The target was the molybdopterin synthase sulfur carrier subunit from a Gemmatimonadota bacterium, or possibly one domain of it.

Target sequence: MSLRVQTLLFAAYRDLAGTGSVEVDLRDGATVADLVSALRSRGGGFARLPEQPAVAVNHRYARPDRPLSAGDEVALIPPVAGG

Starting nanobody, numbered sequentially along the chain: QVQLQESGGGLVQAGGSLRLSCAASGNIRSLILMGWYRQAPGKEREFVAAIYGDTDTIYADSVKGRFTISRDNAKNTVYLQMNSLKPEDTAVYYCASFLYGYWGQGTQVTVSS

Folding the sequences together gives this model.
Amino acid sequence: MSLRVQTLLFAAYRDLAGTGSVEVDLRDGATVADLVSALRSRGGGFARLPEQPAVAVNHRYARPDRPLSAGDEVALIPPVAGG
Amino acid sequence: QVQLQESGGGLVQAGGSLRLSCAASGNIRSLILMGWYRQAPGKEREFVAAIYGDTDTIYADSVKGRFTISRDNAKNTVYLQMNSLKPEDTAVYYCASFLYGYWGQGTQVTVSS
Repeated sequence: MSLRVQTLLFAAYRDLAGTGSVEVDLRDGATVADLVSALRSRGGGFARLPEQPAVAVNHRYARPDRPLSAGDEVALIPPVAGG
Repeated sequence: QVQLQESGGGLVQAGGSLRLSCAASGNIRSLILMGWYRQAPGKEREFVAAIYGDTDTIYADSVKGRFTISRDNAKNTVYLQMNSLKPEDTAVYYCASFLYGYWGQGTQVTVSS
């Protein structure tokens, strides 16, 4: 069983990955942390993403252990400039 | 609490343009990541565009080159300029904050052929 989630990437994360949006296939039961690991495992610029970025799921900050569901929308939230 | 209010929707002929506005109340700093979504009758809500900070934007493939998202921090407002509109752009358009779950009530855009 698998699920697919859309992941939005902004600013430096978009520049590193070369895209502002990517769909990620994950096993059923995968968490936010699993998603980040899967992104980084794509190699290239993705491997330069932080191991523990701030993450929003469906427009709310989410902890690394939050389970994902099919159709969830994920965003990696870069640090605020100057802060 | 931040409240979001969309305006600027309406009826327009195909090929036309509209500019949607999303006025925010409250602390603008919590709105660093804003976006637009749309939902047509009988369809799932879909992502349209997002802006991070002042100038970092992303767009759904279906609107690239036709729609532009921008913001004016002095006015606490995010805009969606929609050009070369098509009947398939017909939907209720929602403004959203990515970090705190704030959504507007939506504004109807109807594009006639």

Every structure here, and every gain, loss or neutral effect, is a computational estimate rather than a measurement.

## Round 1

The binder substitutions Y52H in CDR2 and Y100W in CDR3 together reduced predicted binding. Neither the starting design nor the variant could be placed reliably on the target, so no contacts explained the difference. The starting design remained the incumbent, the best so far.

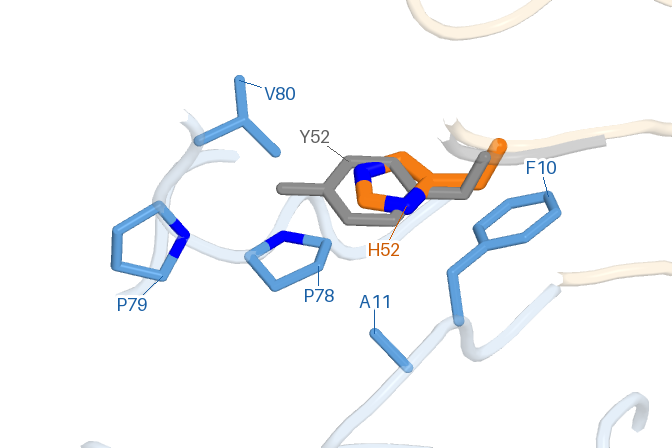
Y52H near target Phe10, Ala11 and Pro78, with the old side chain gray, the new one orange and target residues blue. These views use one predicted model apiece and draw its polar contacts as dashes; the text goes by what most predictions agree on, which may be fewer bonds.

## Round 2

F98Q, in CDR3, was disfavored by the calculation. It exchanged an aromatic ring for a polar amide, but with both poses uncertain, the loss could not be traced to a contact.

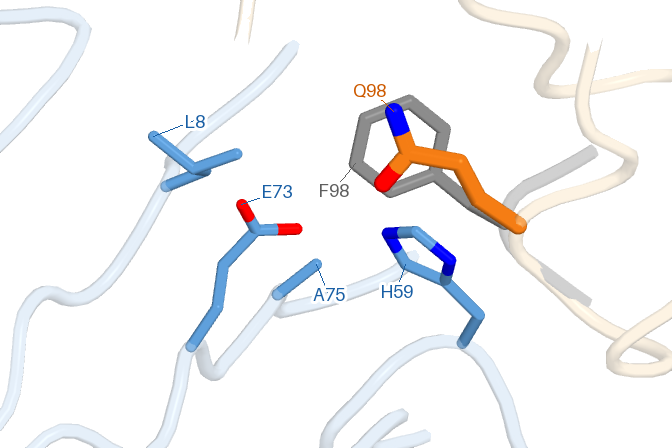
F98Q with target Leu8, His59, Glu73 and Ala75.

## Round 3

Y52H alone reduced predicted binding. The smaller, more polar histidine was therefore unfavorable even without the accompanying change of round 1. There was still no dependable pose to show why.

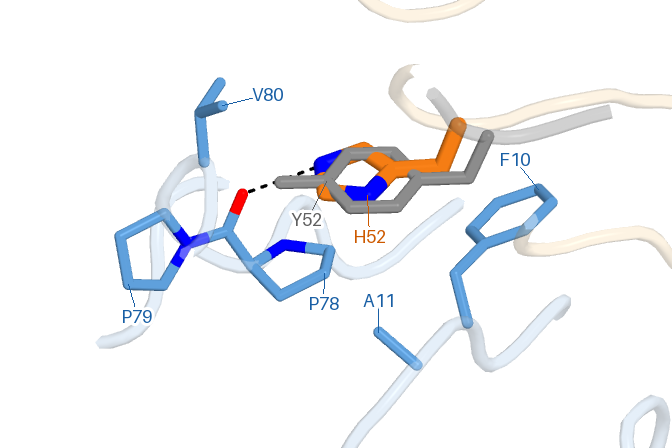
Y52H beside target Phe10, Ala11, Pro78, Pro79 and Val80.

## Round 4

The calculation disfavored the CDR3 pair F98I and L99F. Both positions stayed hydrophobic while the aromatic ring moved one place along the loop. The binding mode remained unresolved, and neither substitution could be blamed individually.

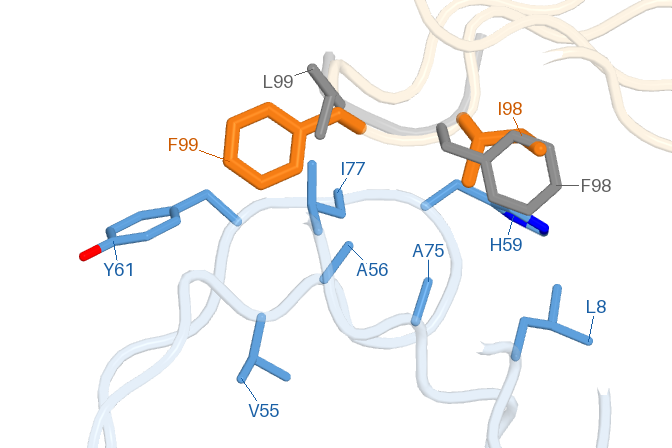
F98I and L99F with target residues including Leu8, His59, Tyr61 and Ile77.

## Round 5

With L33I in CDR1, predicted binding improved, and the variant became the incumbent. A credible pose appeared for the first time, with binder Ile33 against target Phe10 and Ile77. Isoleucine is the same size as leucine but branches closer to the backbone, a shape that may have suited this hydrophobic patch better.

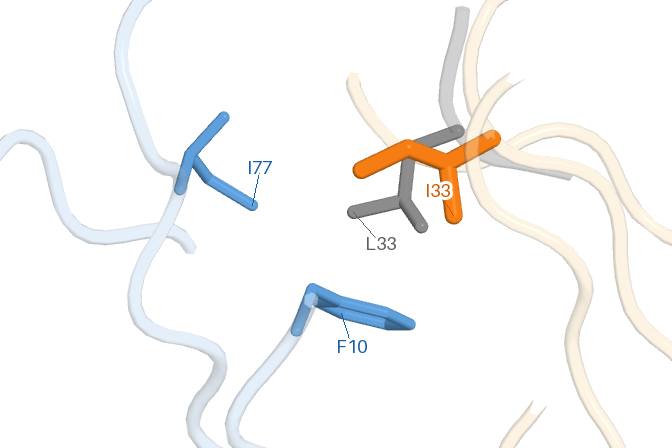
L33I next to target Phe10 and Ile77.

## Round 6

Y52S and I58V, both in CDR2, sharply reduced predicted binding. In the incumbent, Tyr52 lay against target Phe10, Ala11 and Pro78 and hydrogen-bonded to the Pro78 backbone. Binder Ile58 contacted target Leu8, Phe10, Arg14 and Gly20.

The variant had no reliable pose. Shrinking two side chains around target Phe10 probably removed too much packing surface, although their separate costs were unknown.

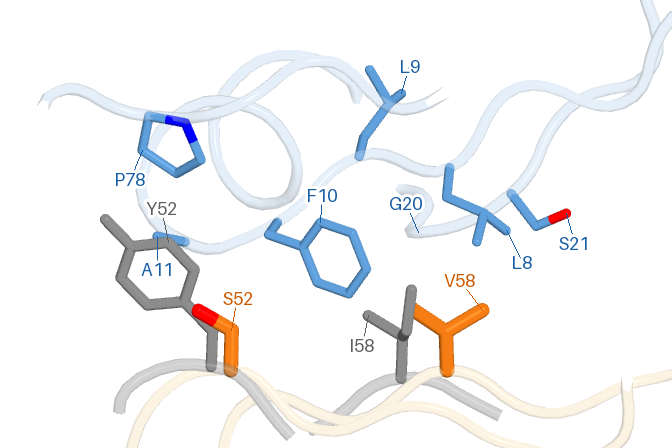
Y52S and I58V with target residues including Leu8, Phe10, Ala11 and Pro78.

## Round 7

F98I on its own was favored by the calculation and joined L33I in the incumbent. Binder Phe98 had packed against target Leu8, Phe10 and His59, whereas Ile98 only grazed those residues, along with Ala56, Arg60 and Ala75.

These lighter contacts did not explain the gain, though a smaller side chain may have let the surrounding interface settle. The same substitution had been in the disfavored pair of round 4, but with L99F and without Ile33.

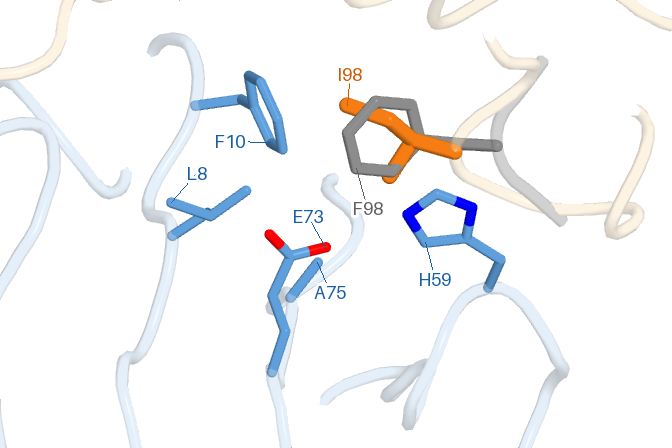
F98I among target Leu8, Phe10, His59, Glu73 and Ala75.

## Round 8

Predicted binding fell steeply with I58N in CDR2 and S97K in CDR3. Binder Ile58 had rested on target Leu8, Phe10 and Gly20, and the backbone of binder Ser97 had hydrogen-bonded to target His59. No clear pose survived. A polar amide on a hydrophobic patch and a long, charged lysine at position 97 were both plausible causes.

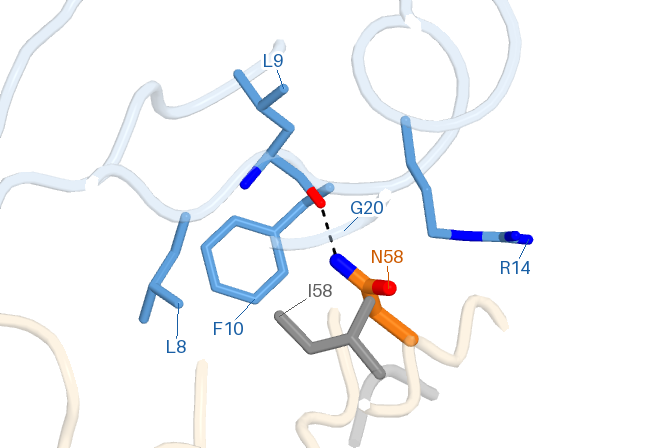
I58N with target Leu8, Leu9, Phe10, Arg14 and Gly20.

## Round 9

T57S, in CDR2, left predicted binding essentially unchanged and was not kept. Either residue hydrogen-bonded to target Arg14 through its own backbone, which probably made the threonine methyl group dispensable. Neighboring binder Ile58 picked up a contact with target Arg14, without evident benefit.

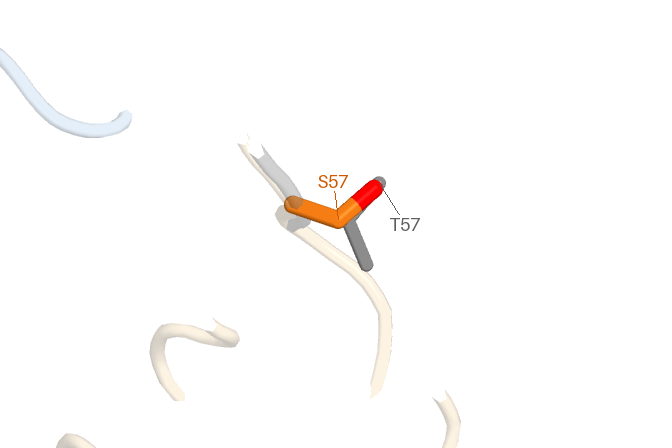
T57S, with no target residue near enough to be drawn.

## Round 10

The CDR3 substitutions S97I and L99Q were strongly disfavored by the calculation. Binder Ile97 retained the backbone hydrogen bond to target His59, and Gln99 met target Tyr61 and Ile77 just as Leu99 had.

Since the partners were the same, the contacts alone did not account for the loss. Glutamine may have been too polar for that hydrophobic surface, or isoleucine too bulky in place of serine.

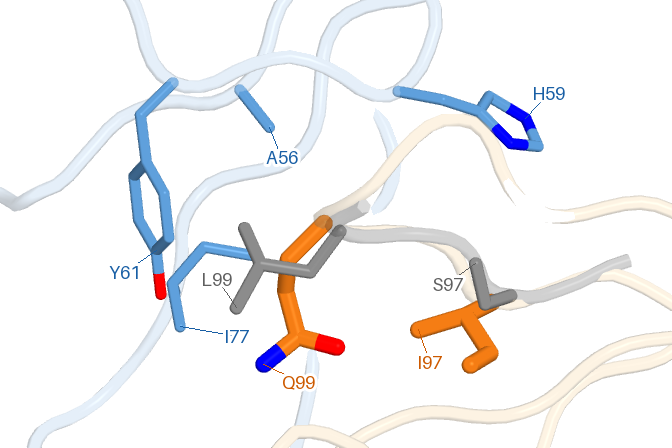
S97I and L99Q with target Ala56, His59, Tyr61 and Ile77.

## Round 11

Combining I58R in CDR2 with L99F in CDR3 greatly reduced predicted binding. The incumbent had Ile58 on target Leu8, Phe10 and Gly20, and Leu99 on target Tyr61 and Ile77, but the variant could not be positioned with confidence. Arginine brought a charge to a largely nonpolar patch, and phenylalanine added rigid bulk. Either could have disrupted the fit.

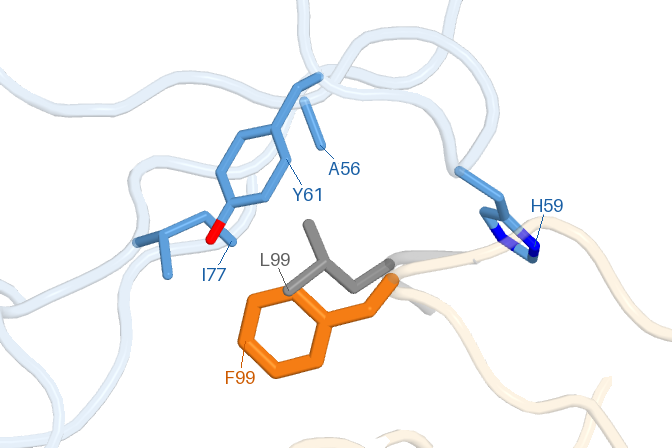
L99F laid onto the earlier design's pose, with target Ala56, His59, Tyr61 and Ile77.

## Round 12

I58T alone was heavily disfavored by the calculation. The packing of binder Ile58 on target Leu8, Phe10 and Gly20 gave way to an uncertain pose. Threonine keeps the branching of isoleucine but is smaller and carries a hydroxyl, which suggested that this site needed a substantial hydrophobic side chain. That reading also fitted the losses in variants containing valine, asparagine or arginine here.

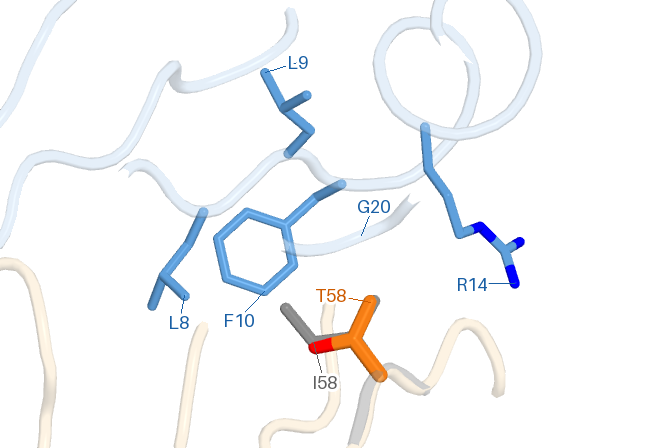
I58T superimposed on the earlier design's pose, with target Leu8, Leu9, Phe10, Arg14 and Gly20.

## Round 13

D56Y in CDR2 and I98M in CDR3 produced a large reduction in predicted binding. Binder Asp56 had formed a salt bridge with target Arg14, touched Ala11 and hydrogen-bonded to the Ala11 backbone. Tyr56 instead lay against target Leu8, while Met98 packed on target His59, which Ile98 had only brushed.

The pose shifted. Binder Arg29 reached target Val80, and binder Ile32 reached target Phe10 and Ile77. Meanwhile, binder Ile33 left target Phe10, and framework Tyr37 lost its packing and hydrogen bond with target His59. Removing the charge pair was a plausible trigger, but a contribution from I98M could not be excluded.

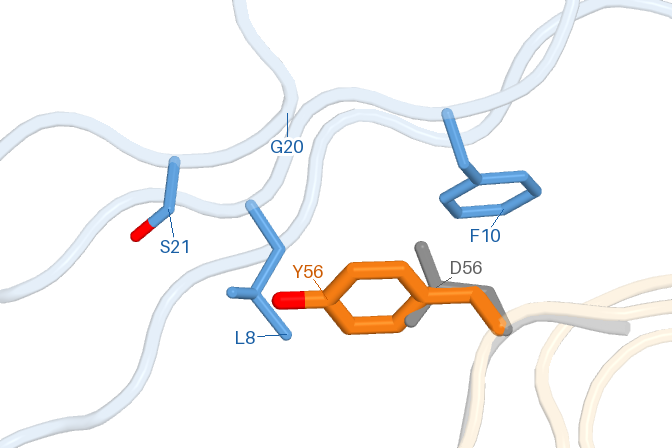
D56Y with the old binder laid onto the new pose, near target Leu8, Phe10, Gly20 and Ser21.

## Round 14

Predicted binding was much reduced by A50Y in CDR2 together with L99F in CDR3. Binder Ala50 had sat against target Phe10, and binder Leu99 against target Tyr61 and Ile77. The variant lacked a trustworthy pose, perhaps because a tyrosine could not fit where a methyl group already reached the target. L99F had now appeared in three disfavored pairs, though never alone.

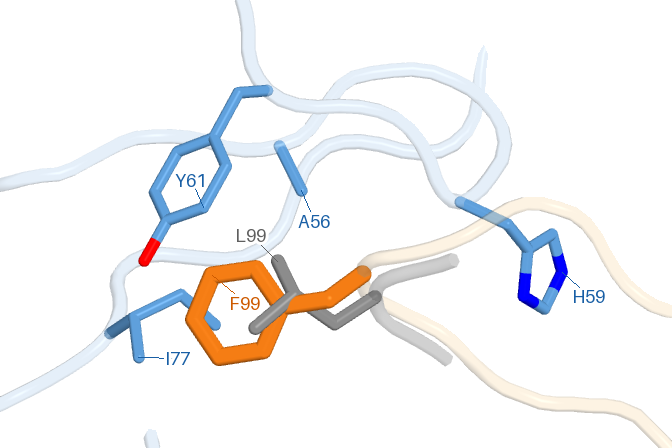
L99F beside target Ala56, His59, Tyr61 and Ile77.

## Round 15

The calculation favored I32L in CDR1 with Y100R in CDR3, and both entered the incumbent. Binder Ile32 had made no consistent target contact, whereas Leu32 packed on target Val80. Binder Tyr100 had hydrogen-bonded through its backbone to target Arg60 and the backbone of His59, while Arg100 made only glancing contact with His59. Binder Ile58 also gained a contact with target Arg14.

The added packing may have outweighed the lost hydrogen bonds, but neither substitution was tested separately.

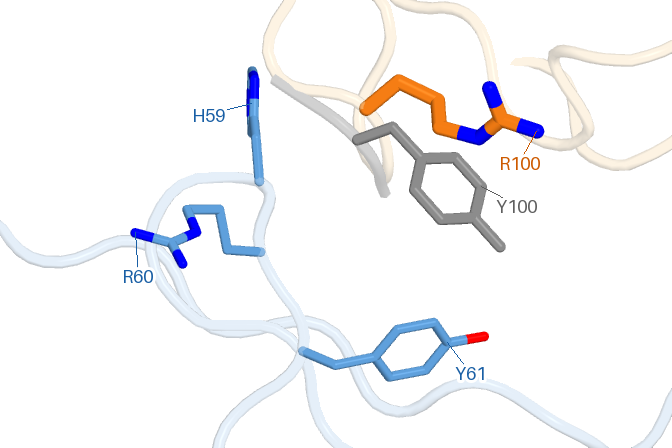
Y100R with target His59, Arg60 and Tyr61.

## Round 16

With D54E and T57S in CDR2, predicted binding was about the same, and the incumbent stayed. Neither acidic residue at binder position 54 engaged the target consistently. Ser57 preserved the backbone hydrogen bond to target Arg14, as in round 9, so neither side chain appeared to matter much to the interface.

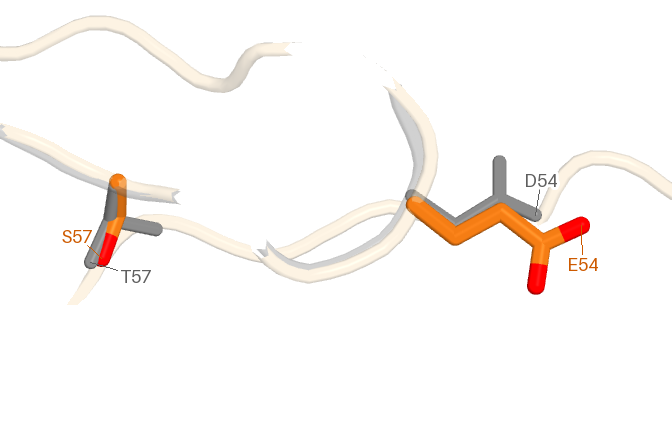
D54E and T57S, with no target residue close enough to appear.

## Round 17

I33L, a return to the starting residue in CDR1, sharply reduced predicted binding. Both Ile33 and Leu33 contacted target Phe10, so no lost partner explained the drop. Together with round 5, the result pointed to side-chain shape: branching next to the backbone may have improved the fit or helped hold the loop in position.

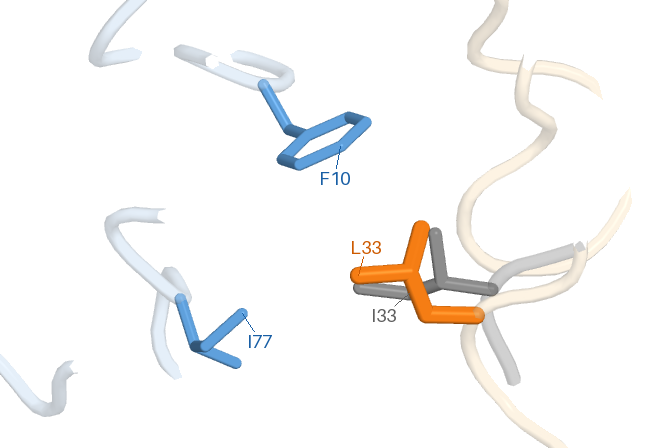
I33L alongside target Phe10 and Ile77.

## Round 18

Y52R, in CDR2, was strongly disfavored by the calculation. Like tyrosine, arginine contacted target Phe10 and Pro78 and hydrogen-bonded to the Pro78 backbone. It traded target Ala11 for Val80, and binder Asp56 gained a contact with target Phe10. Despite these similar contacts, a flexible, charged chain was probably a poor replacement for an aromatic ring among nonpolar residues.

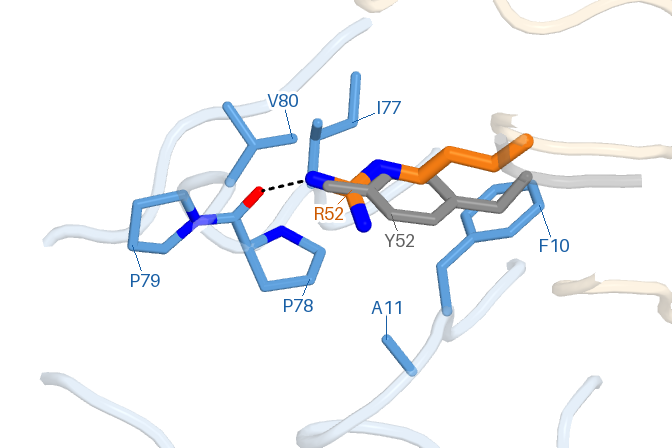
Y52R with target residues including Phe10, Ala11, Pro78 and Val80.

## Round 19

Y52F and D54E in CDR2 left predicted binding roughly unchanged and were not adopted. Binder Phe52 still packed against target Phe10 and Pro78, but lacked the Ala11 contact and the hydrogen bond. Binder Glu54 again had no steady partner.

Arginine had kept that hydrogen bond and fared badly, while phenylalanine lost it at no apparent cost. A large, nonpolar ring therefore seemed to be what position 52 needed, consistent also with the disfavored histidine and serine variants.

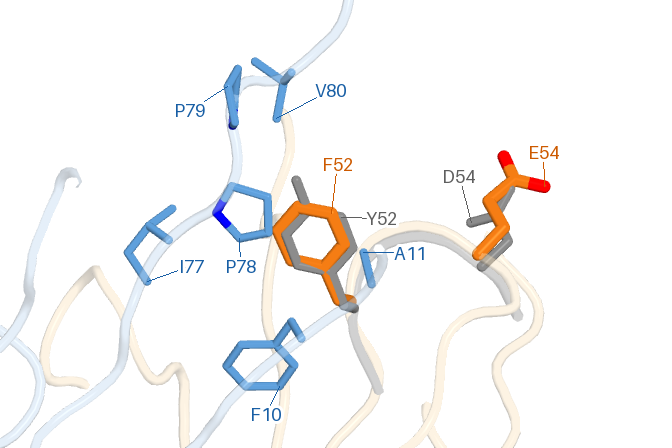
Y52F and D54E with target residues including Phe10, Ala11 and Pro78.

## The resulting design

The best design overall was the incumbent from round 15, carrying I32L, L33I, F98I and Y100R. Its predicted binding was greatly improved over the start, and its interface was modelled with moderate confidence.

Final sequence: QVQLQESGGGLVQAGGSLRLSCAASGNIRSLLIMGWYRQAPGKEREFVAAIYGDTDTIYADSVKGRFTISRDNAKNTVYLQMNSLKPEDTAVYYCASILRGYWGQGTQVTVSS

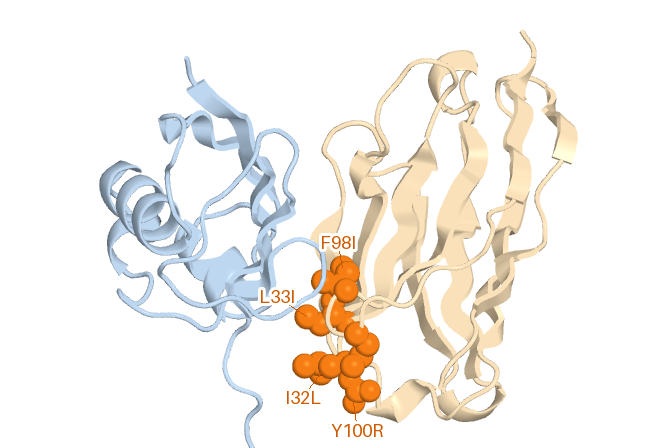
The whole final complex, with the target pale blue, the binder pale orange and side chains that differ from the start as orange spheres.

## What the target wanted from a binder

The predictions favored closely fitted hydrophobic side chains around target Phe10 and Leu8. On the binder, that meant isoleucine rather than leucine at 33, isoleucine at 58, and tyrosine or phenylalanine at 52, reaching to target Pro78. Binder Ala50 and framework Phe47 completed this patch, and Leu32 extended the interface to target Val80.

Around target His59, the calculation preferred isoleucine to phenylalanine at binder position 98, with Leu99 next to it on target Tyr61 and Ile77. Framework Tyr37 and Trp103 also contacted target His59, and Tyr37 hydrogen-bonded to both His59 and Glu73, although the framework was never varied. On the CDR2 side, the favored designs retained Asp56, paired with target Arg14. Conservative changes at binder positions 54 and 57 were tolerated.

The predictions argued most directly against leucine at binder position 33, arginine or histidine at 52, and threonine at 58. Enlarging Ala50 or Ser97, replacing Asp56, and making Leu99 polar or aromatic also looked risky, though that evidence came only from paired substitutions.